Researcher: The target is a copper ion binding protein from Clostridiaceae, possibly just one domain of it. The site spans its helices and neighbouring strand and loop residues, and the binder is an antibody Fv.

Target sequence: MKKMIVIEGMSCNHCTGRVERALSELDGVVVESVSVDKKNAVIKLEKEIDESVIRQTVDDAGYDVMEIREI

Starting design: VH: QVQLVQSGAEVKKPGASVKVSCKASGYDFTTKDINWMRQAPGQGLEWMGWILPRSGDTTYADKFQGRVTFTLDTSISTAYMELSRLRSDDTAVYYCARPNPPPNGGYNPISIWGQGTLVTVSS VL: DVVMTQSPLSLPVTLGQPASISCRSSQSLVSHYGPTKLHWYLQKPGQSPQLLIYLVSNRASGVPDRFSGSGSGTDFTLKISRVEAEDVGVYYCMQSLGFTETFGQGTKLEIK

Folding the sequences together gives this model.
């Protein structure tokens, strides 16, 4: 299952790496892309994970989650 | 089965550069960050930074900014750490390491370490 | 930069006795909504470091239950209830909050 995470606040060269690393630290999460231009991250889930964990992870990295949608 | 295997010991003169390799096996190399640490003789562990194999993005500890470069060759599942303008106080064992899932799920702590590479810098 | 300070730096212990190692961070390691990112590693003589405790109090796979971790905020403790010969080595706390990681100076545990 894939999810798109819509993220505000990614404006610097290091932002995508910070988000990618934070999400990859979650068990069962494979990061497929993080884009400043599209303002999102795309992840593949190998395990069920509570969306609140995804939100908390991105928030702790310093960015705002606006929406999480299945794709 | 997950392993990180590092290149062999090196002896360098001050002012030279060294490139240490870290070959990964047993997993999809692009899915986990690679961290680099070092340990001078008789001293503690020092984090140097990380690289993300999927994107190539890097973060370097401030102390090494400008002298260290992390690179990849994904075709052979290998990460590299290059340290330039070597000084005698760069003599250390250099480690690569990656996270591994804990039994209880959730957070992936760094727990898989390479065997270490001794780099000796002497005139 | 988060500075991690361990005490003691040298810890001679009699076999079978308890041991305690303190780790203090220069700023809180509590993440906004997530867990406290403080970990402990053991480096036995001649070996690479091995994960011992993660997220303050969780034992890594294969770690005996005589090891326990506790603490919050900036103050953390690793305890060994009964020291065994195989416990000899250098213990490091490490923080992974944010985008950088920092080790404590290490505590060398020896059997006296």
């Amino acid at each position: 299952m894939k999810k798109m995470i819509v993220i505000e606040g990614m404006s610097c060269n290091h932002c995508t790496g910070r988000v990618e690393r934070a999400l990859s630290e979650l068990d069962g999460v494979v990061v497929e892309s993080v884009s400043v231009d599209k303002k999102n991250a795309v992840i593949k889930l190998e395990k069920e994970i509570d969306e609140s964990v995804i939100r908390q992870t991105v928030d702790d990295a310093g960015y705002d989650v606006m929406e999480i949608r299945e794709i | 089965q997950v392993q990180l295997v590092q290149s062999g010991a090196e002896v360098k003169k001050p002012g030279a550069s060294v490139k240490v390799s870290c070959k990964a096996s047993g997993y999809d190399f692009t899915t986990k960050d690679i961290n680099w640490m070092r340990q001078a003789p008789g001293q503690g562990l020092e984090w140097m930074g990380w690289i993300l194999p999927r994107s190539g993005d890097t973060t370097y500890a401030d102390k090494f900014q400008g002298r260290v470069t992390f690179t990849l060759d994904t075709s052979i599942s290998t990460a590299y750490m290059e340290l330039s303008r070597l000084r005698s106080d760069d003599t250390a064992v250099y480690y690569c390491a990656r996270p591994n899932p804990p039994p209880n799920g959730g957070y992936n702590p760094i727990s898989i370490w390479g065997q270490g590479t001794l780099v000796t810098v002497s005139s | 930069d988060v500075v991690m300070t361990q005490s003691p730096l040298s810890l001679p212990v009699t076999l079978g006795q308890p041991a305690s190692i303190s780790c203090r961070s220069s700023q809180s390691l509590v993440s906004h909504y997530g867990p406290t990112k403080l970990h402990w590693y053991l480096q036995k003589p001649g070996q690479s470091p091995q994960l011992l405790i993660y997220l303050v109090s969780n034992r890594a796979s294969g770690v005996p239950d005589r090891f326990s971790g506790s603490g919050s905020g900036t103050d953390f403790t690793l305890k060994i209830s009964r020291v065994e010969a195989e416990d000899v080595g250098v213990y490091y706390c490490m923080q992974s909050l944010g985008f950088t990681e920092t080790f404590g100076q290490g505590t060398k545990l020896e059997i006296k």

Modeller: Every structure and binding effect here is predicted by computation, not measured at the bench. Numbering is sequential along each chain, and antibody residues are marked heavy or light.

Researcher: What does heavy p.Leu52Tyr do in CDR-H2?

Modeller: Computed binding goes down sharply. Heavy Leu52 rests against target Gly17, Glu20 and Arg21, whereas the tyrosine variant has no reliable bound arrangement. A bulky ring may not fit so close to the helix.

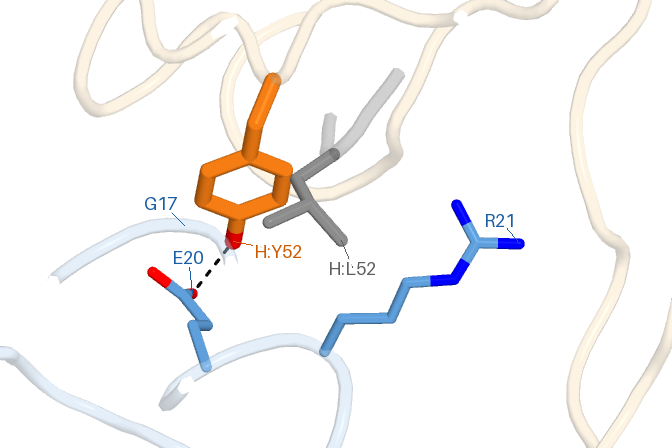
Heavy p.Leu52Tyr beside target Gly17, Glu20 and Arg21, with the old side chain gray, the new one orange and target residues blue. Here and below, any dashes link polar atoms that lie close in one sampled model; only those that persist from model to model count as bonds in the text.

Researcher: And light p.Glu101Asp, in CDR-L3?

Modeller: Predicted binding is essentially unchanged, so the start remains the running best. Either acid forms a salt bridge with target Arg21, suggesting that charge matters more than length. Light His32 and Tyr33 lose backbone hydrogen bonds to target Asp60 without evident cost.

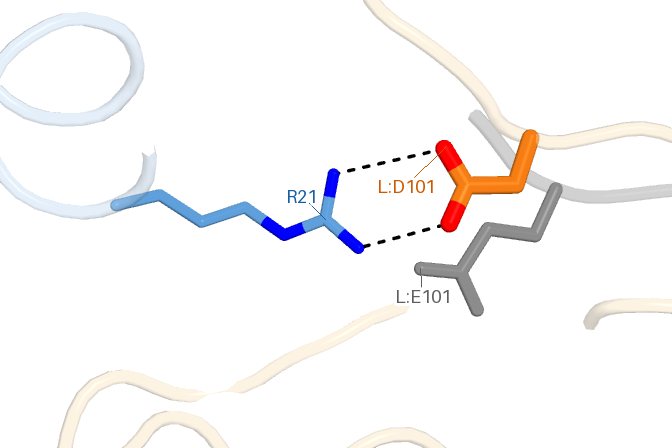
Light p.Glu101Asp beside target Arg21.

Researcher: What about heavy p.Gly106Ile, in CDR-H3?

Modeller: It is predicted to boost binding and becomes the running best. The backbone hydrogen bond to target Asp27 persists, while isoleucine reaches target Val53, a hydrophobic contact glycine has no side chain to make. Heavy Asn108 also settles against target Asp27. The added packing plausibly explains the gain.

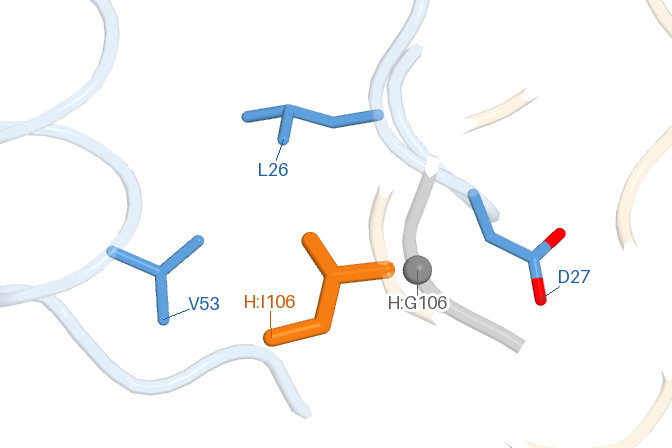
Heavy p.Gly106Ile with target Leu26, Asp27 and Val53.

Researcher: On that background, how does heavy p.Pro99Asp/light p.Ser31Lys fare?

Modeller: It is a far poorer predicted binder. Beforehand, heavy Pro99 in CDR-H3 has no lasting target contact, and light Ser31 in CDR-L1 hydrogen-bonds to target Asp60. The variant cannot be placed with confidence. Losing proline might unsettle CDR-H3, but the substitutions' effects cannot be separated here.

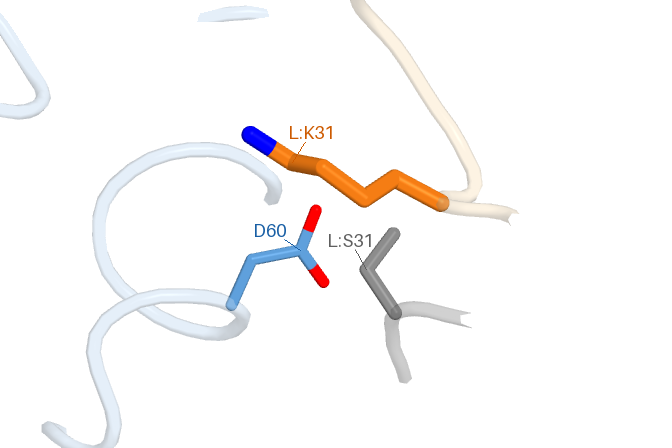
Light p.Ser31Lys near target Asp60.

Researcher: What happens with heavy p.Leu52Lys/p.Gly105Val?

Modeller: Computed binding goes far down, and no dependable complex emerges. Lysine puts a charge where leucine lies against target Gly17, Glu20 and Arg21, while valine replaces a flexible CDR-H3 glycine that only grazes target Asp27. Either could be responsible.

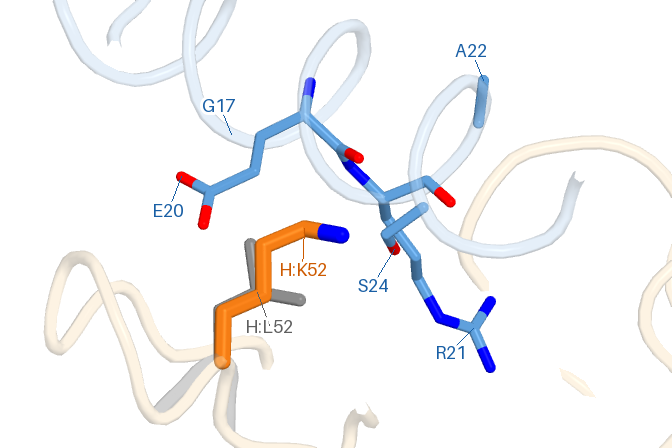
Heavy p.Leu52Lys, laid onto the earlier design's pose, with target Gly17, Glu20, Arg21 and Ser24.

Researcher: And heavy p.Ser55His, in CDR-H2?

Modeller: This is predicted to diminish binding. Serine hydrogen-bonds to target Glu20, whereas histidine merely brushes target Glu20 and Glu32. Heavy Arg54 also loses its hydrogen bond to the target Glu32 backbone. A small hydroxyl seems to suit this spot better than a ring.

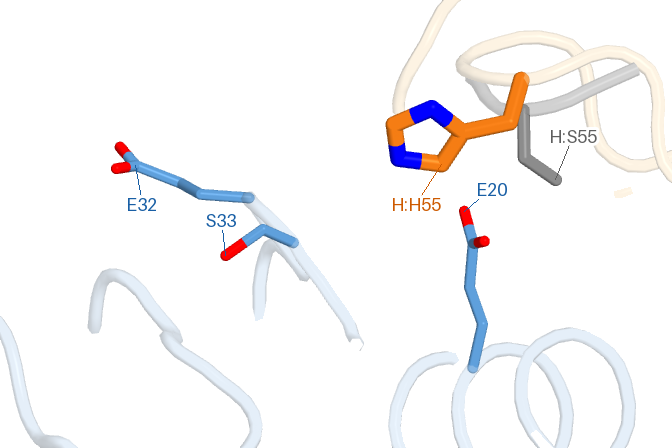
Heavy p.Ser55His with target Glu20, Glu32 and Ser33.

Researcher: How does heavy p.Leu52Arg/p.Gly105Asn compare?

Modeller: It is a much poorer predicted binder, with a placement too uncertain to read contacts from. Neither substitution is isolated, although every replacement of heavy Leu52 so far shares this result, which suggests that its compact, nonpolar fit against the helix matters.

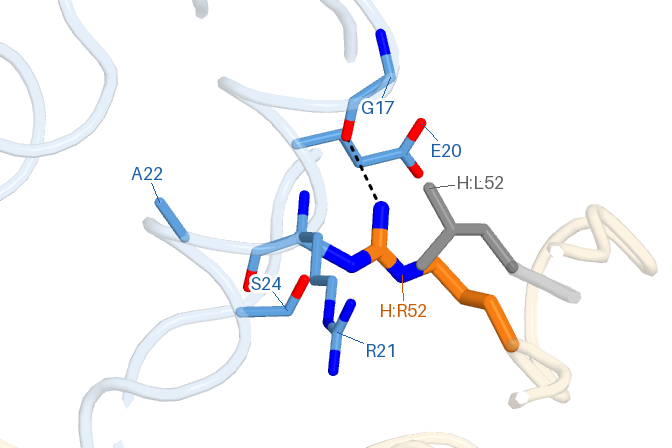
Heavy p.Leu52Arg with target Gly17, Glu20, Arg21 and Ser24.

Researcher: What does heavy p.Asn108Ser do in CDR-H3?

Modeller: Computed binding goes up, and serine joins heavy Ile106 in the running best. Both residues lie against target Glu25 and bond to it backbone to backbone. Serine gives up the contact with target Asp27 and adds a hydrogen bond to the Glu25 backbone. Its short side chain probably fits more comfortably here.

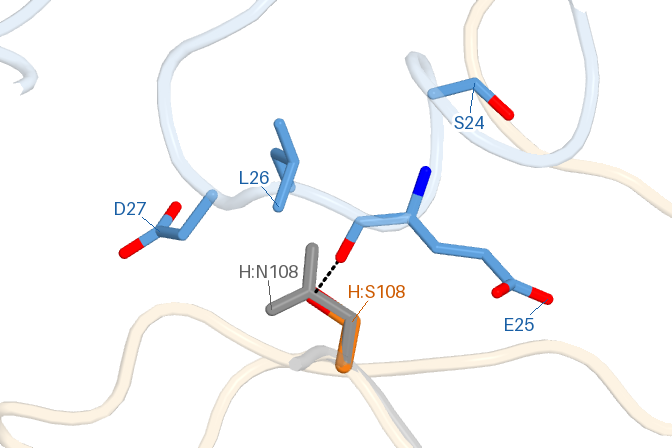
Heavy p.Asn108Ser with target Ser24, Glu25, Leu26 and Asp27.

Researcher: And heavy p.Ser108Asp at the same position?

Modeller: Computed binding goes down, so serine stays. Aspartate retains the backbone pairing with target Glu25 but loses serine's additional hydrogen bond, which a carboxylate cannot donate. It also sits against target Asp27, where the negative charges likely repel.

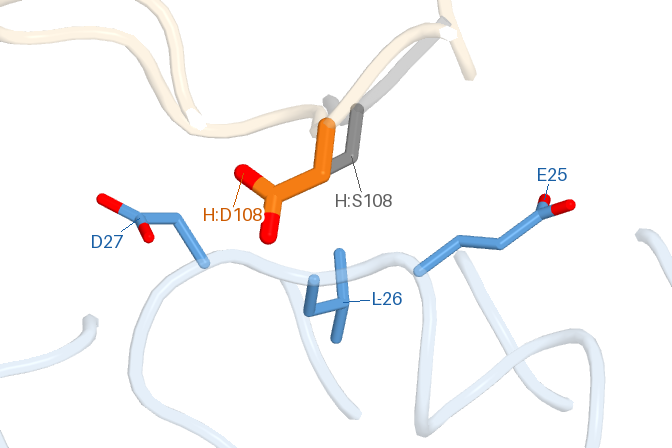
Heavy p.Ser108Asp with target Glu25, Leu26 and Asp27.

Researcher: What comes of heavy p.Asp57Asn/p.Gly105Val?

Modeller: The pair is predicted to diminish binding greatly. Heavy Asp57 in CDR-H2 touches target Gly17 and hydrogen-bonds to its backbone, despite lying near the like-charged target Glu20. Asparagine bonds to Glu20 instead, which sounds favourable. However, heavy Arg54 loses its salt bridge to target Glu20 and its bond to the target Glu32 backbone, and heavy Leu52 leaves target Gly17.

Heavy Val105, like glycine, only skims target Asp27. Heavy Ile106 gains contact with target Ile49, and heavy Tyr107 with target Glu25. The CDR-H2 losses may outweigh those gains, though neither substitution can take the blame alone.

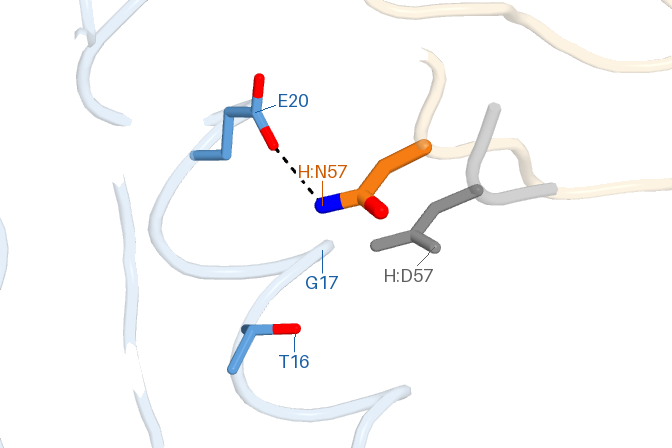
Heavy p.Asp57Asn with target Thr16, Gly17 and Glu20.

Researcher: What about light p.Ser31Lys/p.His32Arg, in CDR-L1?

Modeller: This is a better predicted binder, and both substitutions enter the running best. Light Ser31 by now hardly reaches target Asp60, whereas lysine lies against it. Light Arg32 replaces histidine's hydrogen bond to target Asp59 with a salt bridge. Elsewhere, light Lys37 gains packing against target Glu25, and heavy Ile106 loses contact with target Val53.

Long, positive side chains plausibly complement this acidic patch. Since light Lys31 is tolerated here, heavy p.Pro99Asp looks the likelier culprit in the earlier pairing, although the backgrounds differ.

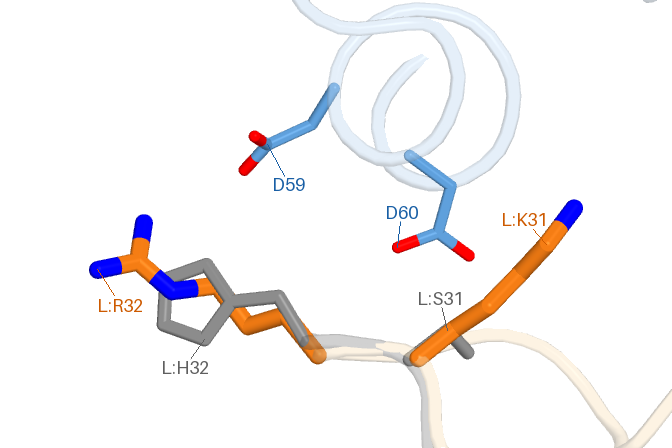
Light p.Ser31Lys/p.His32Arg with target Asp59 and Asp60.

Researcher: How does light p.Lys31Gly fare?

Modeller: It is predicted to diminish binding. Glycine makes scant contact with target Asp60, and light Lys37 no longer packs against target Glu25, though heavy Ile106 regains target Val53. This suggests the lysine contributes, but glycine might also loosen the loop.

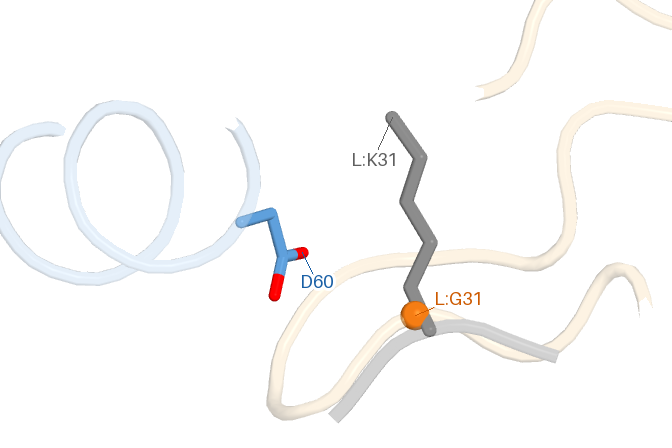
Light p.Lys31Gly beside target Asp60.

Researcher: And heavy p.Arg54Lys, in CDR-H2?

Modeller: Computed binding goes down. Arginine lies across target Glu20 and Glu32, forming a salt bridge with the former and a hydrogen bond to the latter's backbone. Lysine keeps only the packing against Glu32, and light Lys37 loses its packing against target Glu25. Charge alone appears insufficient, perhaps because arginine's broad guanidinium group can engage several partners at once.

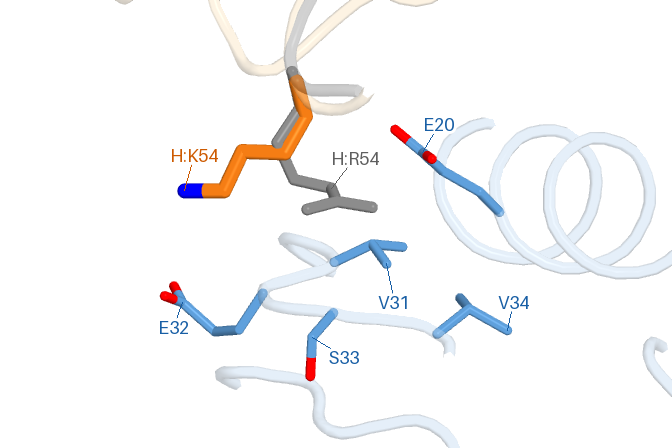
Heavy p.Arg54Lys with target Glu20 and Val31 through Val34.

Researcher: What does heavy p.Tyr107Lys do in CDR-H3?

Modeller: It gives a far poorer predicted binder. Tyrosine rests on target Leu26, while lysine scarcely meets target Glu25 or Leu26. Heavy Ser108 loses a hydrogen bond to the target Glu25 backbone, and heavy Asp33 comes close to that residue's like charge. Light Arg32 loses its salt bridge to target Asp59, and light Tyr33 its backbone hydrogen bond to target Asp60. The aromatic ring may therefore help seat both chains.

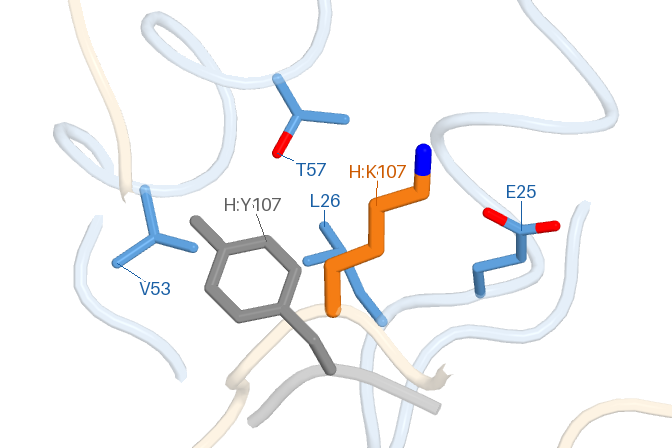
Heavy p.Tyr107Lys with target Glu25, Leu26, Val53 and Thr57.

Researcher: What happens with heavy p.Arg54His/p.Ser108Asn?

Modeller: Computed binding goes down steeply. Histidine preserves arginine's contacts with target Glu32 but loses those with target Glu20. Asparagine keeps its hydrogen bonds to target Glu25 but shifts its packing to target Asp27. Heavy Lys32 also loses its bond to the target Ser24 backbone, and light Lys37 its packing against target Glu25. Given the single substitutions at these positions, both changes may contribute.

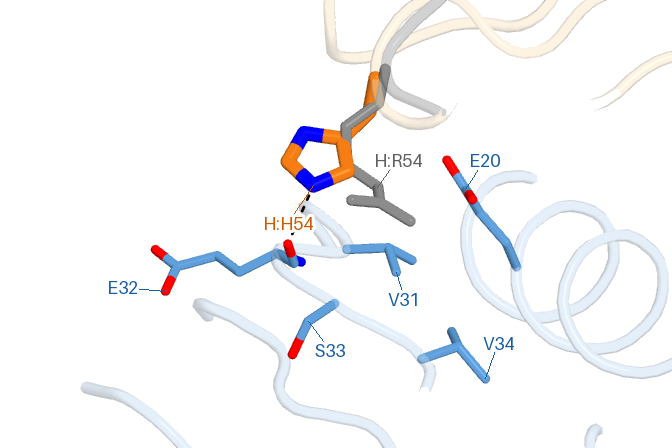
Heavy p.Arg54His with target Glu20 and Val31 through Val34.

Researcher: Which design is best overall?

Modeller: The one carrying heavy p.Gly106Ile/p.Asn108Ser and light p.Ser31Lys/p.His32Arg. It is a far better predicted binder than the start, and its interface is modelled with confidence.

Final design: VH: QVQLVQSGAEVKKPGASVKVSCKASGYDFTTKDINWMRQAPGQGLEWMGWILPRSGDTTYADKFQGRVTFTLDTSISTAYMELSRLRSDDTAVYYCARPNPPPNGIYSPISIWGQGTLVTVSS VL: DVVMTQSPLSLPVTLGQPASISCRSSQSLVKRYGPTKLHWYLQKPGQSPQLLIYLVSNRASGVPDRFSGSGSGTDFTLKISRVEAEDVGVYYCMQSLGFTETFGQGTKLEIK

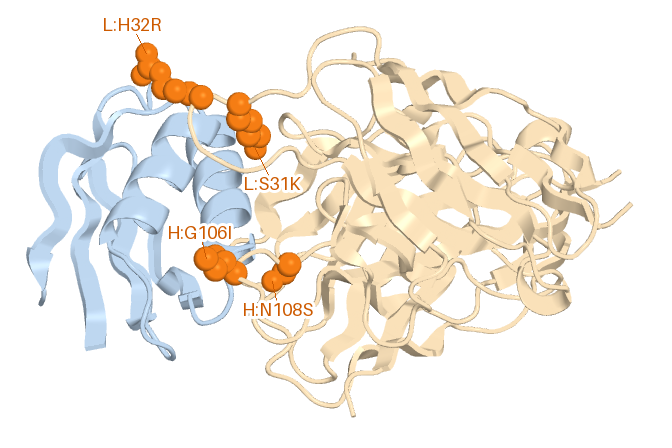
The final complex, with the target pale blue, the binder pale orange and side chains that differ from the start as orange spheres.

Researcher: So what does this target want from a binder?

Modeller: The predictions favor a compact hydrophobic heavy Leu52 against the helix, with heavy Arg54 and the small hydroxyl of heavy Ser55 engaging target Glu20. Target Arg21 pairs with acids at heavy 33 and light 101, and the latter can be glutamate or aspartate.

In CDR-H3, they favor isoleucine at heavy 106 with its backbone bonded to target Asp27, aromatic heavy Tyr107 on target Leu26, and small, polar heavy Ser108 beside target Glu25. Long basic residues at light 31 and 32 suit target Asp60 and Asp59.

They argue against extra bulk, and possibly charge, at heavy 52, histidine at heavy 55, an acid at heavy 108 and glycine at light 31. Heavy Asp57, Pro99 and Gly105 are prudent to keep, though that evidence comes only from paired substitutions. Acidic as the site is, lysine is a poor replacement at heavy 54 or 107, so positive charge is expected to help only where the side chain's shape also fits.